# Minibinder variants against HypA

The target was the hydrogenase maturation factor HypA from Clostridium.

Target sequence: MHETAVICEVVDIVLKTAKDNFLEKITKVILHIGEFSCIQEDQLKFSYKIISKDTLLEGSDLIIEWVKPLAYCSHCNETFPVSFTHKECPICHKVSEKIVSGYDTYVYSIEGD

Starting minibinder: NIYIDLNNIKVQGKAPKSVSPPLLSEILRFLEGAGNEALAREFAKLFRMHPAGDKLTKKDFDPAFAKASPKDRAELAAIRDKMIAESRQ

Backbone model:
């Protein structure tokens, strides 16, 4: 998922929500972004700054809350946190290749007036 | 302030026509290096034309060239030509 496509869609979602709720200005947008998405924070924030100009989003804070990835162990029927270097099930110690979250991006909330 | 919980609306990444990733990276590096707010605003307008499906012409960049410093004009011209080419695909 490329940063421009992410930001274009985020801006569309937020502007529609602001209109539906009669907001005149947005001060904060909170995203939940999976750590495995490989989204570059600096590029995302700079794209947001450019694309938001001359909208009610201009000057707002884009806040990223990173989501740690989870894997599923089919042997133990357990979901457990993983990293790029540690994917072992904490019960059976086998490596799971089934990642069940941590790739996706979400719009969590907005604030405005 | 009013807080609105969007219940984690998933971003699909299927935006209509957008600047290609290589060109976007080039444009963002250019704008960062130029440090020129007026030029950045002209690019915001151009980005909104491109995703809307408008075909860009050289004339659409006249305001950007008016805002650019002399040192940035050669790189701006190269970016312009790439954006025009992408807008016609």

All structures and binding outcomes here were predicted by computation, and none was measured.

## The extended loop and the charged edge of helix 2

Trial 1 combined lysine 10 to threonine, valine 11 to glutamine and alanine 40 to leucine, which together seemed unfavorable to predicted binding. In the starting binder, Lys10 formed a salt bridge with target Asp104, Val11 lay against target Val6, Glu9, Thr105 and Tyr106, and Ala40 touched target Lys53. The variant could not be placed reliably, and this trial alone did not show which mutation was responsible. The start remained the incumbent.

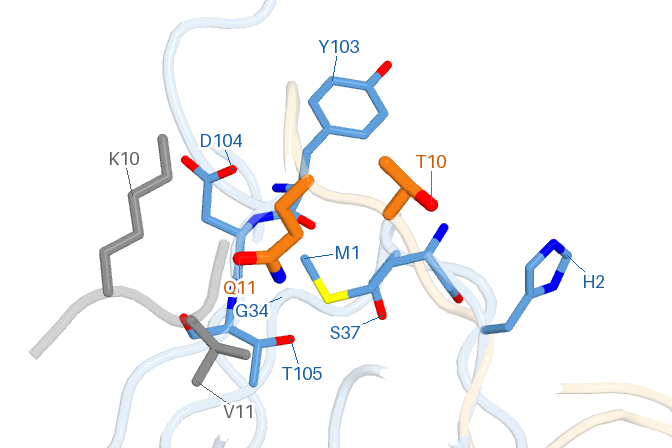
Valine 11 to glutamine and lysine 10 to threonine, overlaid on the earlier pose near target Asp104 and Thr105, with old side chains gray, new ones orange and target residues blue. Here and below, any dashes link polar atoms that lie close in one sampled model; only those that persist from model to model count as bonds in the text.

Trial 2 checked isoleucine 9 to methionine in silico, and it looked like a wash. Either loop residue rested on target Ile13 and made a backbone hydrogen bond with target Val107, suggesting that the site accepted both hydrophobic shapes. Ile9 stayed.

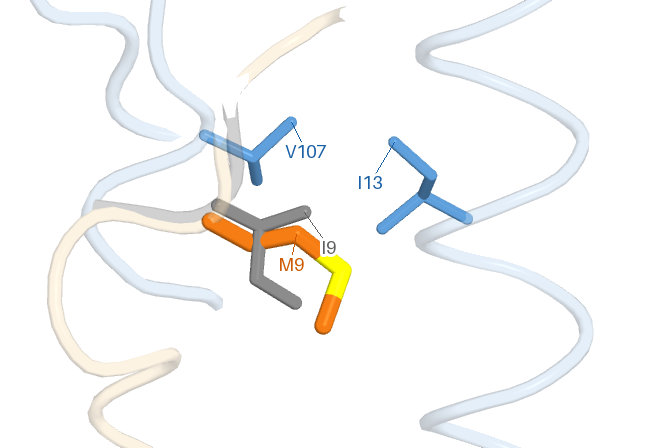
Isoleucine 9 to methionine, beside target Ile13 and Val107.

Trial 3, valine 19 to glutamine, gave what was likely a poorer binder than the incumbent, and it was dropped. This loop valine had only grazed target Thr4, yet the variant had no dependable pose. So slight a contact did not explain the loss.

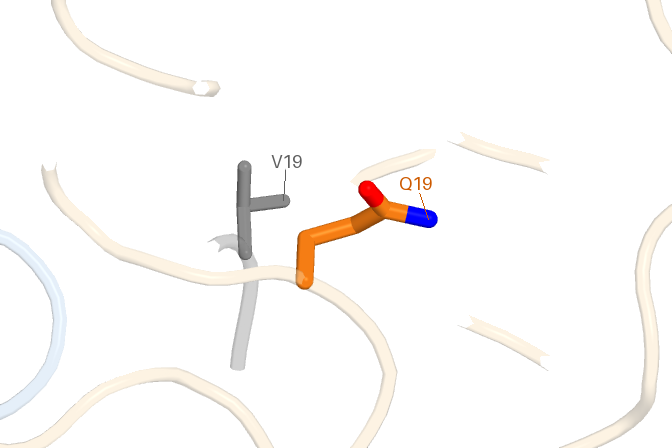
Valine 19 to glutamine, overlaid on the earlier pose, with no target residue near enough to draw.

In trial 4, with valine 11 to glutamine alone, the binder's modelled hold was weaker. Val11 had combined side-chain packing with a backbone hydrogen bond to target Thr105, and the variant found no convincing placement. A compact, nonpolar side chain that favors an extended backbone probably suited this spot better than a flexible amide. The mutation, which was rejected, could by itself have accounted for trial 1.

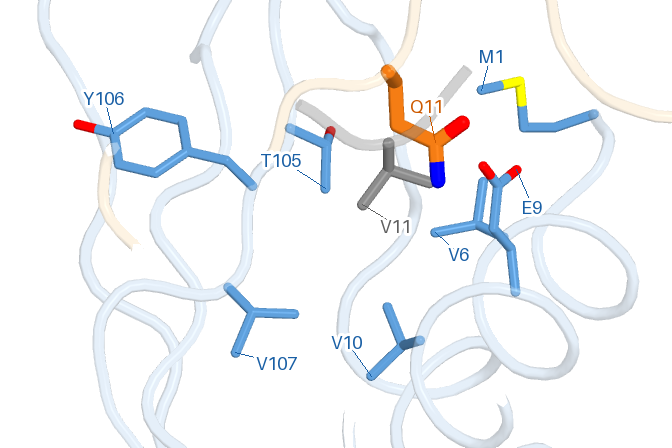
Valine 11 to glutamine, among target Val6, Glu9, Thr105 and Tyr106.

For trial 5, glutamate 37 to lysine, the predicted strength of binding shrank. Glu37, on binder helix 2, had paired with target Lys53 while sitting near the like charge of target Glu58. The variant's pose was uncertain, but reversing the charge plausibly turned the attraction to target Lys53 into repulsion. The incumbent stood.

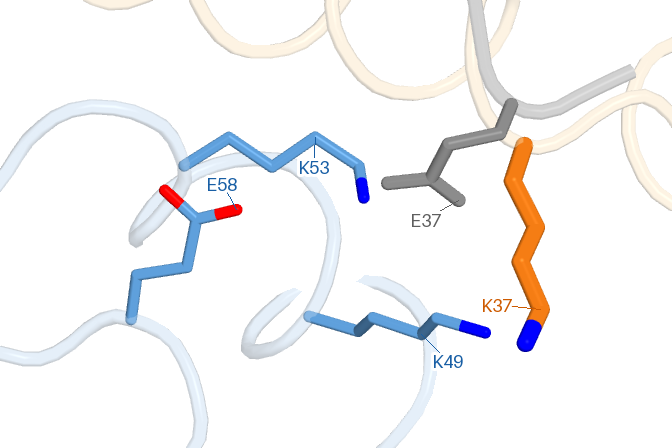
Glutamate 37 to lysine, overlaid on the earlier pose near target Lys49, Lys53 and Glu58.

## The helical face and the paired strand

Trial 6 brought together alanine 15 to tyrosine, leucine 28 to tyrosine and glutamate 37 to aspartate, and appeared to boost computed binding greatly. In the binder's loop, Ala15 had reached only target Ala5, whereas Tyr15 spread across target Ala5, Cys8 and Glu9 and hydrogen-bonded to target Asp12. A tyrosine can cover a helix surface with its ring while offering a hydroxyl to a polar neighbor.

On binder helix 1, Tyr28 kept the leucine's contact with target Phe46 and exchanged target Ser47 for Lys49 and Ile50. The binder's shorter Asp37 preserved the salt bridge to target Lys53 without lying close to target Glu58. Each change could have helped, and none was tested alone. All three passed into the new incumbent.

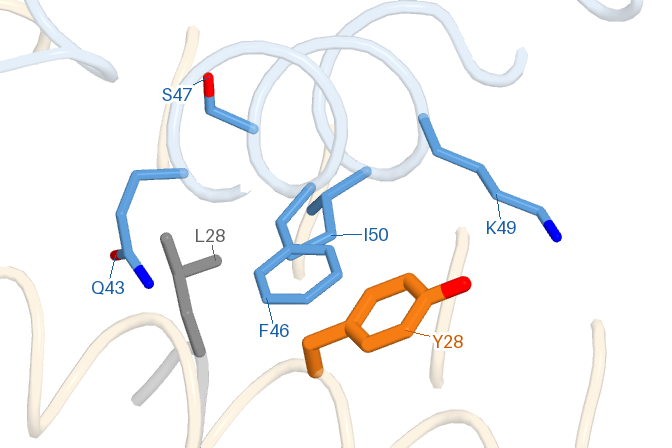
Leucine 28 to tyrosine, beside target Phe46, Ser47, Lys49 and Ile50.

In trial 7, isoleucine 2 to glutamate, serine 18 to proline and serine 25 to aspartate seemed strongly unfavorable to predicted binding. Binder Glu2 kept the strand's contacts with target Leu23 and Gly112, and Asp25 still hydrogen-bonded to target Gln43. The clearest change was in the loop, where Ser18 had hydrogen-bonded to target His2, Thr4 and Ala5, and Pro18 merely brushed target Thr4. Binder Val19 also lost its backbone bond to that threonine. Proline, with neither a hydroxyl nor a backbone NH, was a plausible but unproven cause. The set was discarded.

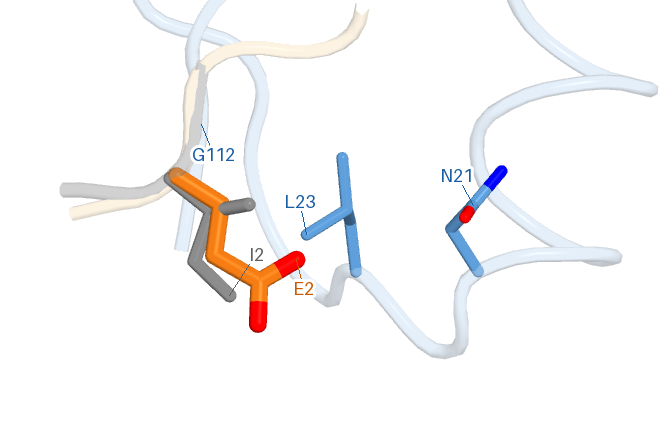
Isoleucine 2 to glutamate, near target Asn21, Leu23 and Gly112.

Trial 8 tested leucine 24 to isoleucine in silico, and it looked like a downgrade. From binder helix 1, Leu24 had nestled among target Thr4, Gln43, Phe46 and Ser47, while Ile24 met target Ile50 instead. The two residues are equal in size and similarly hydrophobic, so the position of the branch probably determined the fit. Leu24 was retained.

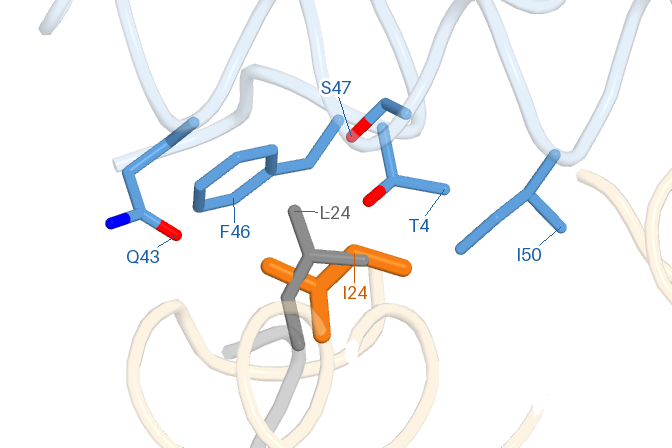
Leucine 24 to isoleucine, among target Thr4, Gln43, Phe46, Ser47 and Ile50.

Trial 9, aspartate 5 to leucine, was predicted to make a poorer binder than the incumbent. On the binder's strand, Asp5 had scarcely reached target Tyr108 and Ser109. In the variant, both Leu5 and its neighbor Leu6 leaned on target Tyr108. This added packing did not explain the decline, and Asp5 stayed.

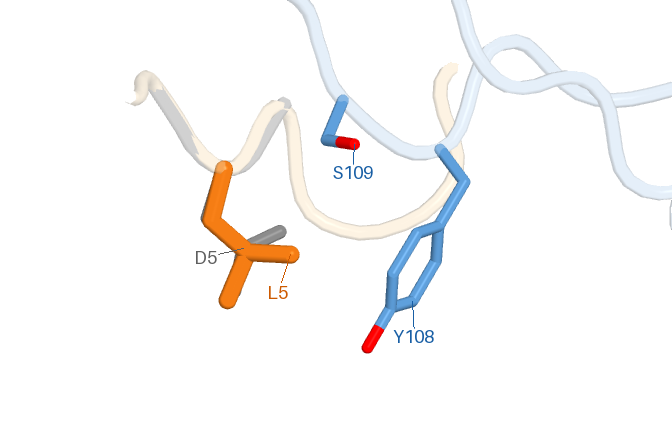
Aspartate 5 to leucine, beside target Tyr108 and Ser109.

## The binder's helices and their surroundings

In trial 10, with tyrosine 28 to arginine, the binder's modelled hold was stronger. Arg28 still lay against target Phe46, gave up the tyrosine's contacts with target Lys49 and Ile50, and formed a salt bridge with target Asp42. Arginine probably suited the site because its long stem could rest on the aromatic ring while its charged tip reached the acid. This variant became the incumbent.

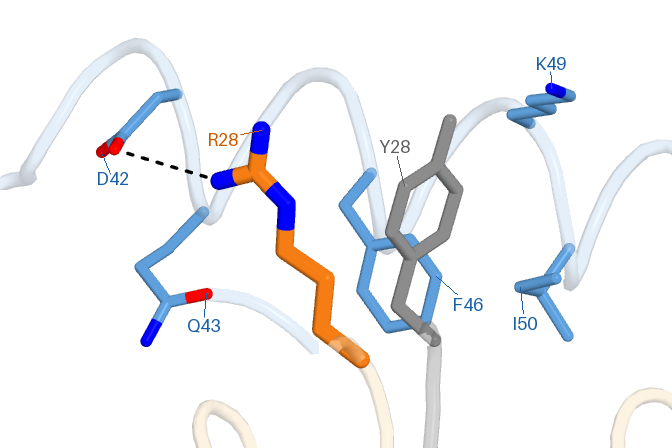
Tyrosine 28 to arginine, near target Asp42, Phe46, Lys49 and Ile50.

For trial 11, alanine 40 to glutamate, the expected strength of binding held steady. Ala40 on binder helix 2 had touched target Lys53, and Glu40 added a salt bridge to it, along with packing on target Ile50. That lysine already had a partner in binder Asp37, which may have left little to gain. The mutation was not adopted.

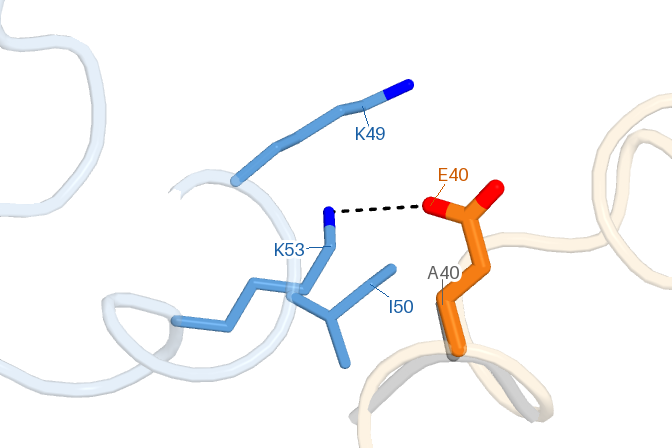
Alanine 40 to glutamate, beside target Lys49, Ile50 and Lys53.

Trial 12 joined valine 11 to glutamate, leucine 24 to aspartate and isoleucine 27 to lysine, and appeared to compromise computed binding severely. In the incumbent, Val11 sat against target Met1, Glu9 and Thr105, Leu24 met target Thr4, Gln43 and Phe46, and Ile27 only skimmed that phenylalanine. No trustworthy pose emerged. Charges at these packing positions were probably costly, particularly an acid beside target Glu9, though their effects could not be separated. None was kept.

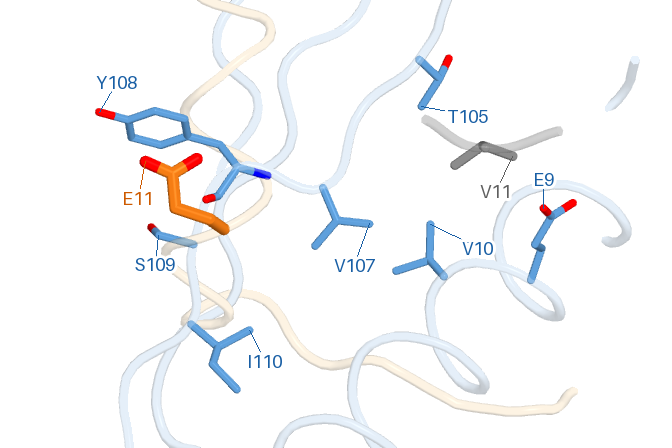
Valine 11 to glutamate, overlaid on the earlier pose near target Glu9, Val10, Thr105 and Val107.

In trial 13, proline 51 to alanine seemed favorable to predicted binding. Both residues touched target Cys8, but nearby binder Arg48 traded hydrogen bonds to the backbone of target Ile51 and Lys53 for a salt bridge with target Asp12. Alanine fits a helix more readily than proline, so it may have let this part of helix 2 settle differently. The variant took over as incumbent.

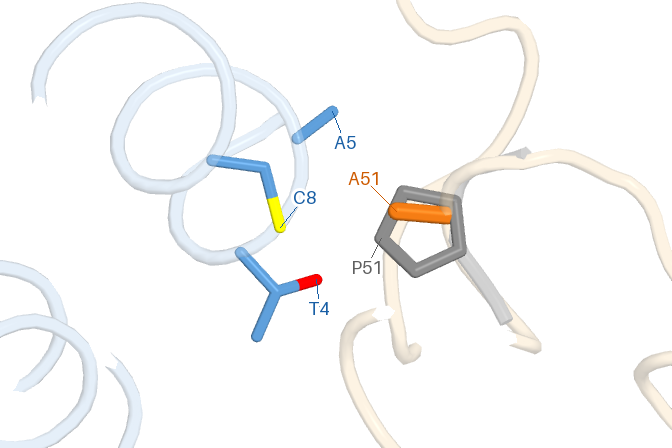
Proline 51 to alanine, near target Thr4, Ala5 and Cys8.

## The strand, the loop and the polar rim

Trial 14 checked isoleucine 4 to valine, valine 11 to arginine and serine 18 to lysine in silico, and the set looked like a downgrade. The binder's smaller Val4 kept its backbone pairing with target Ile110 but no longer reached target Thr17 or Leu23. Arg11 gained a salt bridge to target Glu9, while Lys18 lost the serine's hydrogen bonds to target Thr4 and Ala5. The losses may have outweighed the new charge pair, although no single mutation could be blamed. The incumbent was unchanged.

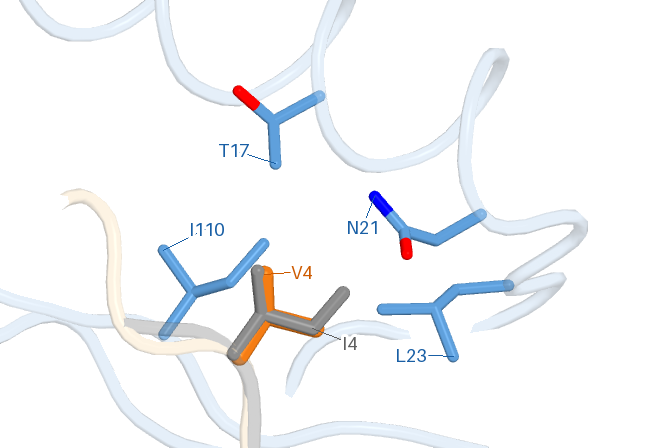
Isoleucine 4 to valine, among target Thr17, Asn21, Leu23 and Ile110.

Trial 15, serine 25 to alanine, gave a binder predicted to be on par with the incumbent. Ser25 on binder helix 1 had hydrogen-bonded to target Gln43, which alanine hardly touched. The bond apparently contributed little, perhaps because water could satisfy the glutamine equally well. Ser25 remained.

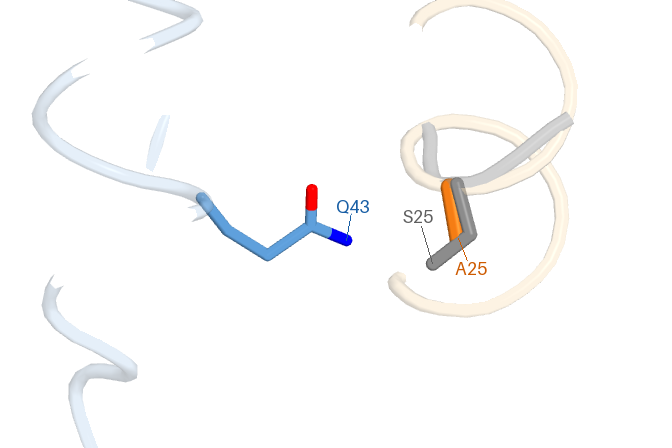
Serine 25 to alanine, beside target Gln43.

In trial 16, with tyrosine 3 to arginine, asparagine 8 to leucine and valine 19 to serine, the modelled hold was essentially unchanged. Binder Arg3 kept the contact with target Ser109 and added one with target Glu111. Leu8 replaced a hydrogen bond to target His32 with packing, stayed on target Tyr106 and reached target Tyr108. Ser19 kept the backbone bond to target Thr4 but lost the valine's packing there. These changes may have cancelled out or each been minor, and none was carried forward.

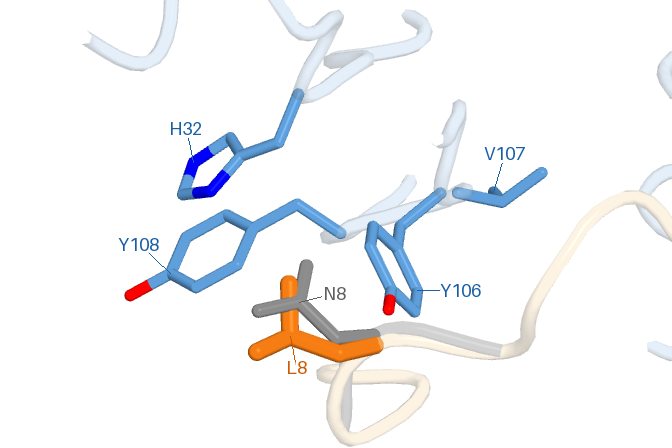
Asparagine 8 to leucine, near target His32, Tyr106 and Tyr108.

For trial 17, serine 25 to glutamine, the computed strength of binding persisted. The longer side chain still hydrogen-bonded to target Gln43. Together with the alanine result, this suggested a tolerant position, and the incumbent kept its serine.

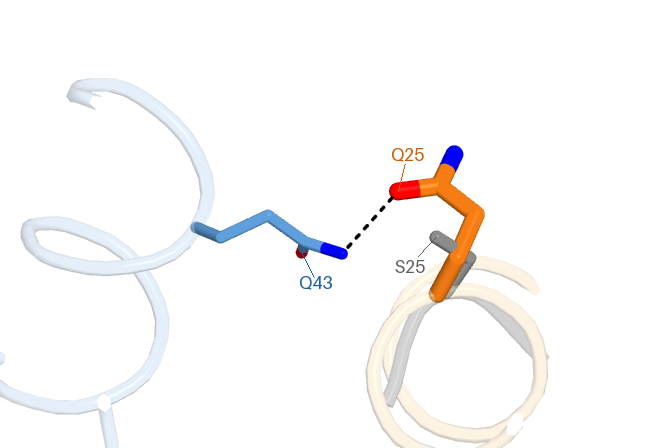
Serine 25 to glutamine, beside target Gln43.

Trial 18 combined leucine 6 to glutamate, phenylalanine 47 to valine and arginine 48 to alanine, and appeared to weaken predicted binding sharply. Binder Leu6 had lain against target Thr17, Val107, Ser109 and Ile110. On helix 2, Phe47 had covered target Thr4, Phe46, Ile50 and Ile51, and Arg48 had paired with target Asp12. The variant had no reliable placement and was rejected. It probably disturbed both hydrophobic patches as well as the salt bridge, with the share of each unknown.

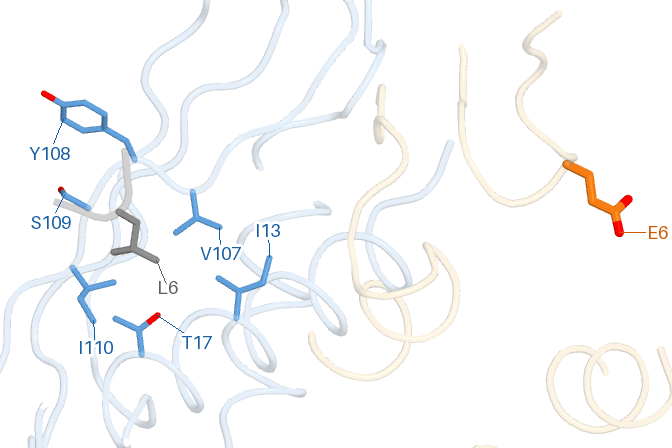
Leucine 6 to glutamate, overlaid on the earlier pose near target Ile13, Thr17, Val107 and Ile110.

## The whole interface

The best design came from trial 13 and was predicted to bind far better than the start. It carried alanine 15 to tyrosine, leucine 28 to arginine, glutamate 37 to aspartate and proline 51 to alanine.

Final minibinder: NIYIDLNNIKVQGKYPKSVSPPLLSEIRRFLEGAGNDALAREFAKLFRMHAAGDKLTKKDFDPAFAKASPKDRAELAAIRDKMIAESRQ

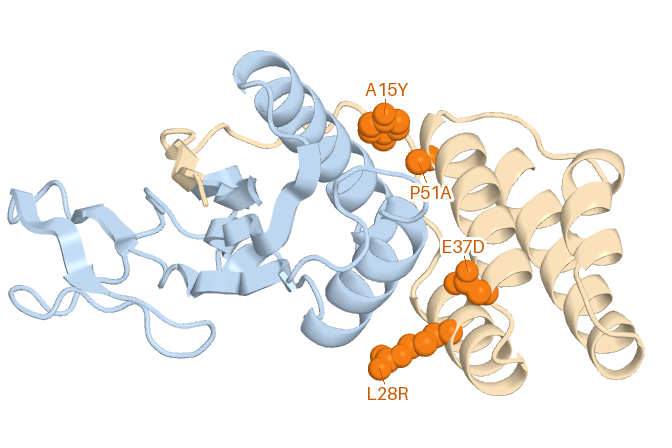
The final complex, with the target pale blue, the binder pale orange and side chains that differ from the start shown as orange spheres.

The predictions favored a binder that paired its backbone with the target strand from Thr105 to Gly112, supported by nonpolar side chains at binder positions 4, 6, 9 and 11, with a compact valine at the last of these. Against the target's helices, they favored leucine at binder position 24, arginine at 28 reaching target Asp42, an acid at 37 facing target Lys53, and alanine over proline at 51. Binder Tyr15, Ser18, Phe47 and Arg48 also looked worth keeping, though they were changed only in combinations.

The predictions disfavored glutamine at binder positions 11 and 19, leucine at 5, isoleucine at 24, lysine at 37, and combinations that put charges in place of hydrophobic packing residues. They tolerated methionine at 9, alanine or glutamine at 25, and glutamate at 40, where even an added salt bridge brought no clear gain.